# Minibinder variants against histidinol-phosphatase

The target is histidinol-phosphatase from Actinomycetota.

Target sequence: MSTPTPWRDDLGAALRLAEAADAITMSRFLASDLVVNAKPDLTPVTEADLAVETRIRELLAEERPEDAVLGEEFGGTAVFAGRQWAVDPIDGTKNYVRGVPIWATLIALLVDGEPVVGVVSAPALHRRWWAASGSGAFVSSAGGAPRRVRVSQVRDLHDASLSVSDWREGRFGESIRALEASVWRLRGYGDFYHYCLLAEGALDLAAEPEVSLWDIAAPDVIVREAGGFFSSLEGQAGPHGGSALASNGILHDAALGAMRGAGA

Starting binder sequence: SEEKERIIKLLDEYKEIFKDSADELKDFVKISKEIDMTKEEIFELLKEVAKKLNEKDKIKLMRLVLELLAIKQ

This is the structural model for those sequences.
């Protein structure tokens, strides 16, 4: 007999938010009249991003009026006391704009700064991943029953599969090159996707040199509930260090060691 | 500047809806009338104004932004 997680109702809410988001994102994916604007950093945002974040905030204002909200497009401030939802309406907007189906809505609840519920909804891939602390991590595919996921059991870096995003420039470029040199295989699945693949045991390591909280809060809890570990590239546990290293847990210290050795 | 004028007109029409945040929106409208701004600059200012609003008024402004984007189609 298992005790229900205290987060069961919150996970239910997150899943309903994901359903509302999917209706919007799928209606605009591949639309010929999709409105796309450039942000100051020259990355794209679409009217779908704005519509998803608006709808999620509307639903949360109705269902969880006491909870804070942090979203990519309309802001908020990360809080470290109390309840906060973190939302990335479309992670992978560059893919969304180009018609590549690898994008997702990311929804997380953080309590006292710790992700306790996470949902990653990728309707163009027919996939949804989710977790609540203490309940494990799950995936559903194409109308199938949910399946529990677990990280891999790979024990040595030279046997590991690594995925990275946008790694060549910036302060972690040398560190990521050193990690790549230590592993068996490198790919660039990127964004939400390589964390979800890691949680399924299909990868052993995933890294991003620069992230915002809304990019990784849902992946953090999903990876941890699958039995993995999540930190910054400098080893700060959790999603707050500005960078991300996710692993099957077994390899985490070895990966950090390989990355630090590049600086020496 | 045609898009700027349409945006300012819509903001003026909707300012009664933003009573709790009227000062912030009024300042935006005043500044926008005095400075020649590109479309991208206007949307960035609206996003910055929205970030400062309480959640209820933030959602209202977000809906207005979506309406403005639809006008351009």
């Amino acid at each position: 007999m298992s005790t229900p997680t205290p987060w069961r109702d919150d996970l239910g809410a997150a899943l309903r938010l994901a359903e509302a988001a999917d209706a919007i994102t799928m209606s605009r994916f591949l639309a010929s009249d999709l409105v796309v604007n450039a942000k100051p950093d020259l990355t794209p945002v679409t009217e779908a991003d704005l519509a998803v974040e608006t709808r999620i905030r509307e639903l949360l204002a109705e269902e969880r009026p006491e909870d804070a909200v942090l979203g990519e497009e309309f802001g908020g401030t990360a809080v470290f006391a109390g309840r906060q939802w973190a939302v990335d309406p479309i992670d992978g907007t560059k893919n969304y704009v180009r018609g590549v189906p690898i994008w997702a809505t990311l929804i997380a609840l953080l309590v006292d700064g710790e992700p306790v519920v996470g949902v990653v909804s990728a309707p163009a891939l027919h996939r949804r991943w989710w977790a609540a602390s203490g309940s494990g991590a799950f995936v559903s595919s194409a109308g199938g029953a949910p399946r529990r996921v677990r990280v891999s059991q790979v024990r040595d870096l030279h046997d590991a599969s690594l995925s990275v995003s946008d790694w060549r420039e910036g302060r972690f470029g040398e560190s990521i090159r050193a990690l790549e040199a230590s592993v068996w295989r490198l790919r660039g699945y990127g964004d939400f996707y390589h964390y979800c693949l890691l949680a399924e045991g299909a990868l052993d390591l995933a890294a991003e040199p620069e992230v915002s909280l809304w990019d990784i809060a849902a992946p953090d809890v999903i990876v941890r509930e699958a039995g993995g570990f999540f930190s910054s590239l400098e080893g700060q546990a959790g999603p707050h260090g500005g960078s991300a290293l996710a692993s099957n847990g077994i390899l985490h210290d070895a990966a950090l060691g390989a990355m630090r050795g590049a600086g020496a | 500047s045609e898009e700027k004028e349409r945006i300012i007109k819509l903001l003026d029409e909707y300012k009664e809806i933003f009573k709790d945040s009227a000062d912030e929106l009024k300042d935006f409208v005043k500044i926008s009338k005095e400075i020649d701004m590109t479309k991208e600059e206007i949307f960035e200012l609206l996003k910055e104004v929205a970030k400062k609003l309480n959640e209820k008024d933030k959602i209202k402004l977000m809906r207005l932004v979506l309406e403005l984007l639809a006008i351009k189609q």

All structures and outcomes here come from computer prediction, with nothing measured in a lab.

## The target helix, the Phe74 loop and the binder's C-terminus

Once L66E is in the sequence, predicted affinity is lower than that of the starting design, which serves as the baseline. Leu66, on binder helix 4, lies against Leu50, Ala51 and Thr54 of a target helix, whereas glutamate reaches only Ala51. This largely nonpolar patch probably offers little to compensate for taking a carboxylate out of water. Leu66 stays.

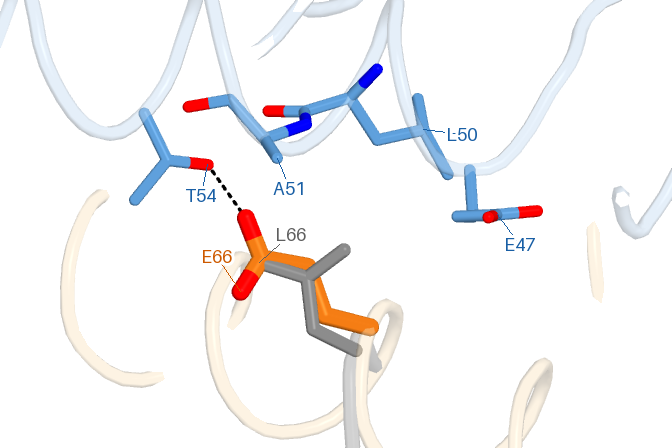
L66E with target Glu47, Leu50, Ala51 and Thr54, showing the old side chain in gray, the new one in orange and the target residues in blue. Here and below, any dashes link polar atoms that lie close in one sampled model; a bond that most other predictions lack is treated as absent in the text.

With A50M, the binder is predicted to hold the target more loosely. Ala50, on binder helix 3, touches Phe74 in a target loop, and methionine does too. However, binder Lys51 loses its contact with that ring, and binder Lys58 no longer rests on target Arg57. The longer side chain may shift its neighbors without reaching a new partner of its own. The substitution is dropped.

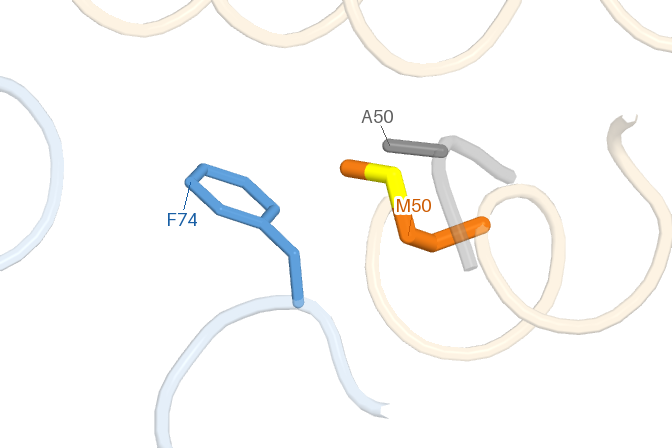
A50M beside target Phe74.

If L66K is made, binding is expected to be far poorer. The mutant has no reliably modelled position on the target, so the lysine's contacts cannot be read. As with glutamate, a likely problem is a charged group where leucine covered target Leu50, Ala51 and Thr54. The baseline is unchanged.

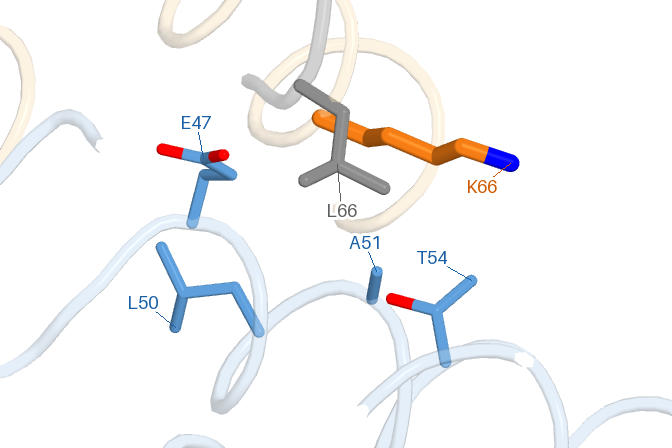
L66K with target Glu47, Leu50, Ala51 and Thr54.

In the modelled complex, the Q73M mutant binds about as favorably as the baseline. Gln73 sits in the loop that ends the binder and only grazes target Asp33, as does methionine. Binder Lys58 stops leaning on target Arg57, at no evident cost. A hydrophobic side chain seems to find little to bury here, and Gln73 is kept.

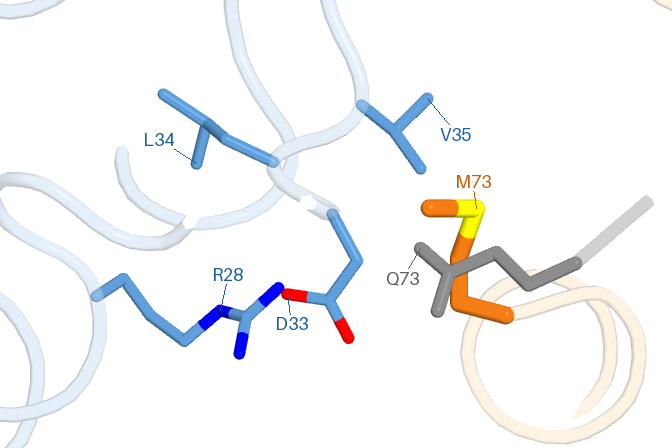
Q73M with target Arg28, Asp33, Leu34 and Val35.

The predicted grip of the L66F mutant loosens sharply. Leucine's fit against target Leu50, Ala51 and Thr54 gives way to a complex too uncertain to interpret. Phenylalanine is also hydrophobic, so the result suggests that size and shape matter as well: a rigid ring may not fit where a smaller aliphatic side chain does. The baseline retains leucine.

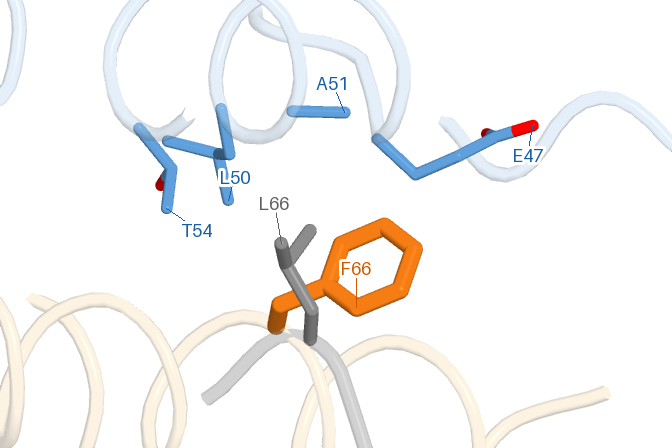
L66F with target Glu47, Leu50, Ala51 and Thr54.

The computed affinity with M62I trails the baseline by a wide margin. Met62, on binder helix 4, spans two parts of the target, touching Glu53, Thr54 and Arg57 on the helix and Phe74 on the loop. With isoleucine, the binder cannot be placed with confidence. A shorter side chain that branches next to the backbone probably cannot follow methionine's flexible path between those surfaces. Met62 stays.

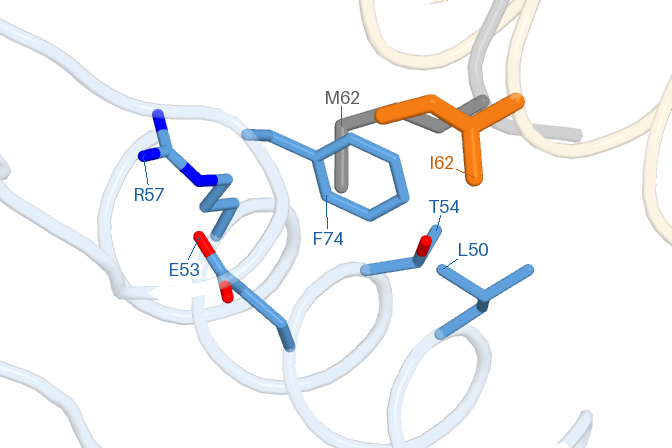
M62I with target Leu50, Glu53, Thr54, Arg57 and Phe74.

## Binder helix 3 and position 62

Once F43V is in the sequence, predicted affinity is higher. Phe43, on binder helix 3, only brushes target Asn37, and valine makes no consistent contact with the target in this mutant. The contacts therefore do not explain the gain, although removing a bulky ring might let the helix sit more comfortably. F43V is carried forward as the new baseline.

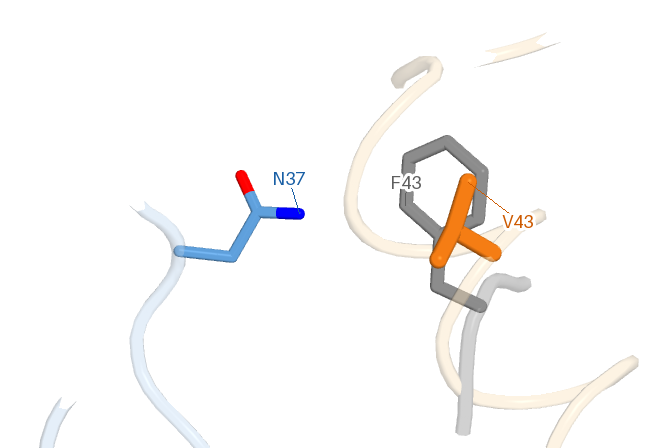
F43V near target Asn37.

With M62L added, the binder is predicted to hold the target much more loosely. Leucine keeps methionine's contacts with target Thr54 and Phe74 but loses those with Glu53 and Arg57. Taken with the isoleucine result, this suggests that the site needs the reach of an unbranched side chain, and that similar volume and hydrophobicity are not enough. The baseline remains F43V.

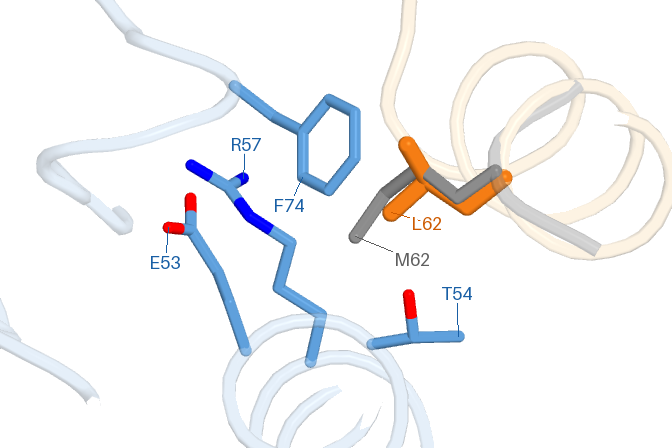
M62L with target Glu53, Thr54, Arg57 and Phe74.

If L46A is made, binding is expected to be better. Leu46, on binder helix 3, has no persistent target contact, yet the smaller alanine meets target Phe74. Other parts of the helix also engage: binder Val43 reaches target Thr46, while binder Lys39 lies against target Thr43 and forms a salt bridge with target Glu47. In exchange, binder Lys51 and Lys58 give up their packing against target Phe74 and Arg57, respectively.

A plausible reading is that leucine holds this stretch of helix away from the target and alanine lets it settle, so that trimming one side chain benefits its neighbors. The baseline becomes F43V/L46A.

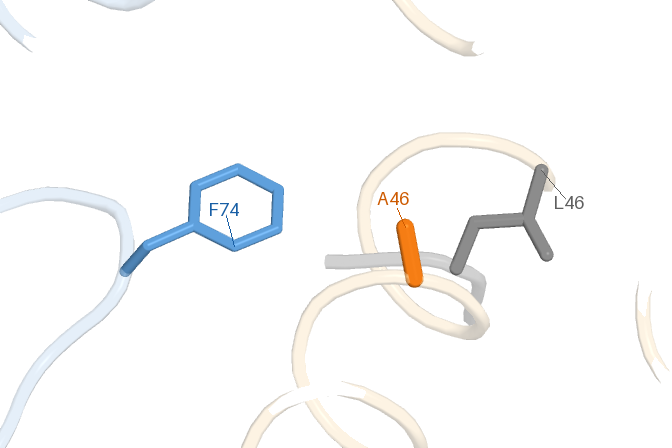
L46A beside target Phe74.

## The charged edge and binder helix 1

In the modelled complex, the I59M mutant binds far less favorably than the baseline. Ile59, on binder helix 4, rests against target Arg57 and Glu58. Methionine keeps both partners and also reaches target Ala61, so the contacts alone do not account for the loss. Compact isoleucine may fit more snugly, or cost less flexibility on binding. Ile59 is retained.

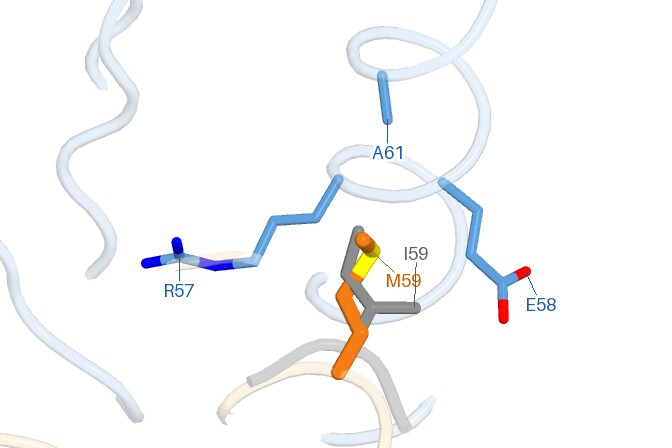
I59M with target Arg57, Glu58 and Ala61.

The predicted grip of the I8E mutant neither tightens nor loosens appreciably. Position 8 is on binder helix 1, where neither isoleucine nor glutamate makes lasting contact with the target. That probably explains why so large a change in chemistry has so little effect. The substitution is not carried forward.

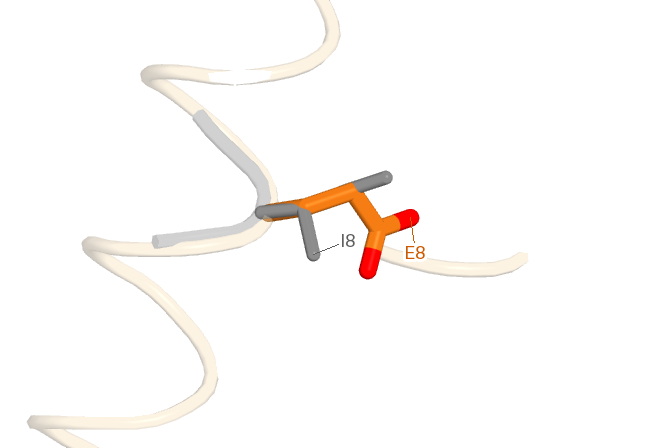
I8E on the binder, with no target residue close enough to be drawn.

The computed affinity with K47H falls far short of the baseline. Lys47, on binder helix 3, lies along target Glu73 and Phe74 and forms a salt bridge with Glu73. Histidine, which is shorter and mostly uncharged at neutral pH, keeps only the Phe74 contact.

The changes extend along the helix. Binder Lys39 loses target Thr43 and Glu47, and binder Val43 trades target Thr46 for Asn37. Lysine's length and charge thus appear to help position the whole helix, and Lys47 stays.

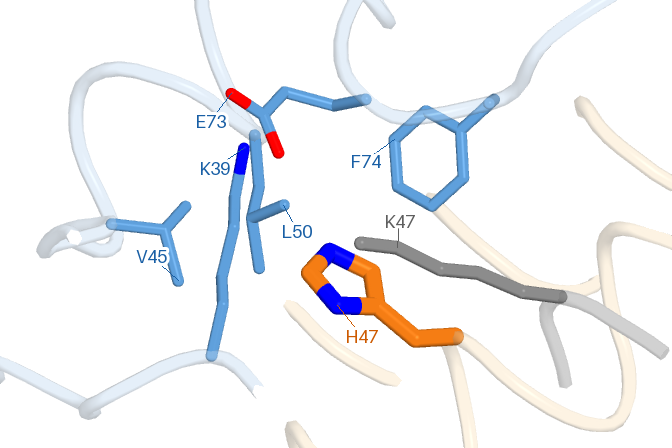
K47H with the target's Lys39, Val45, Leu50, Glu73 and Phe74.

Once E13K is in the sequence, predicted affinity is essentially unchanged. Neither glutamate nor lysine engages the target steadily from this position on binder helix 1, so the charge reversal presumably has no partner to attract or repel at close range. The baseline keeps Glu13.

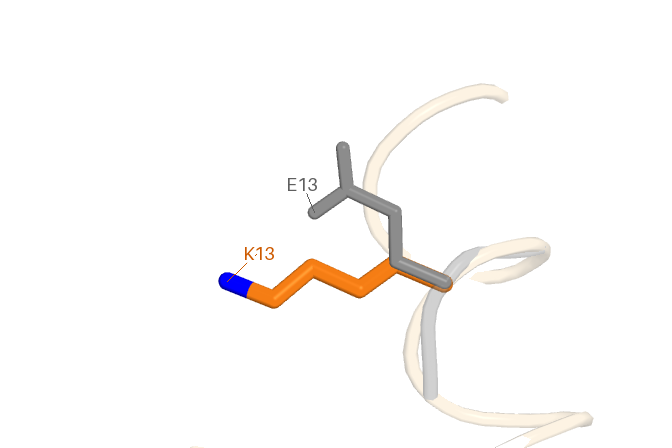
E13K on the binder, with no target residue near enough to show.

## The nonpolar contacts at target Phe74 and Leu50

With A46M, the binder is predicted to hold the target far more loosely. Methionine touches target Phe74, as alanine does, but binder Val43 loses target Thr46, and binder Lys47 no longer packs against target Glu73 and Phe74. Both leucine and methionine fare worse than alanine at position 46, which supports the idea that bulk here keeps helix 3 from seating. Ala46 is kept.

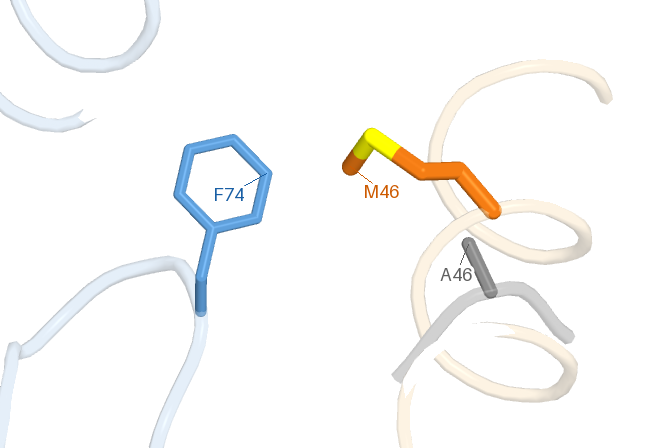
A46M beside target Phe74.

If L66F is made on the F43V/L46A baseline, binding is expected to be far poorer. Once again, no dependable arrangement of the complex emerges when the leucine facing target Leu50, Ala51 and Thr54 becomes phenylalanine. The helix 3 substitutions apparently do nothing to accommodate a ring on helix 4, and Leu66 stays.

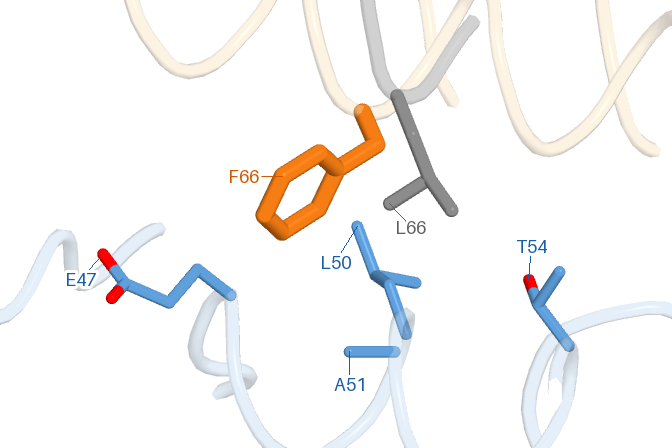
L66F with target Glu47, Leu50, Ala51 and Thr54.

## The whole interface

The best design in the series is F43V/L46A, which is predicted to bind far better than the starting design and has a confidently modelled interface.

Final binder sequence: SEEKERIIKLLDEYKEIFKDSADELKDFVKISKEIDMTKEEIVELAKEVAKKLNEKDKIKLMRLVLELLAIKQ

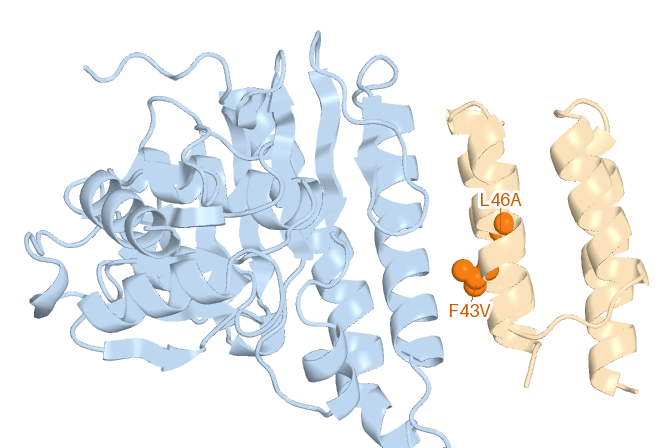
The final complex, with the target in pale blue, the binder in pale orange and the side chains changed by F43V/L46A as orange spheres.

On binder helix 4, the predictions favor hydrophobic side chains of particular shapes. Position 66 suits leucine, against target Leu50, Ala51 and Thr54. Position 62 suits long, unbranched methionine, which links the target helix to Phe74, while position 59 prefers isoleucine to methionine beside target Arg57 and Glu58.

Several other helix 4 residues contribute contacts but are not varied in this series. Binder Glu55 and Arg63 form salt bridges with target Arg57 and Glu58, respectively, and binder Lys58 hydrogen-bonds to the backbone of target Phe74. Binder Val65 covers target Leu50, and binder Leu69 meets target Glu47.

On binder helix 3, the predictions favor small side chains and a long, positively charged anchor. That means alanine at positions 46 and 50 facing target Phe74, valine rather than phenylalanine at 43, and lysine at 47 to pair with target Glu73. In this arrangement, binder Lys39 can also pair with target Glu47.

The substitutions at binder positions 8, 13 and 73 make little predicted difference. The predictions argue against a charge or an aromatic ring at 66, a branched replacement at 62, methionine at 59, histidine at 47, and added bulk at 46 or 50.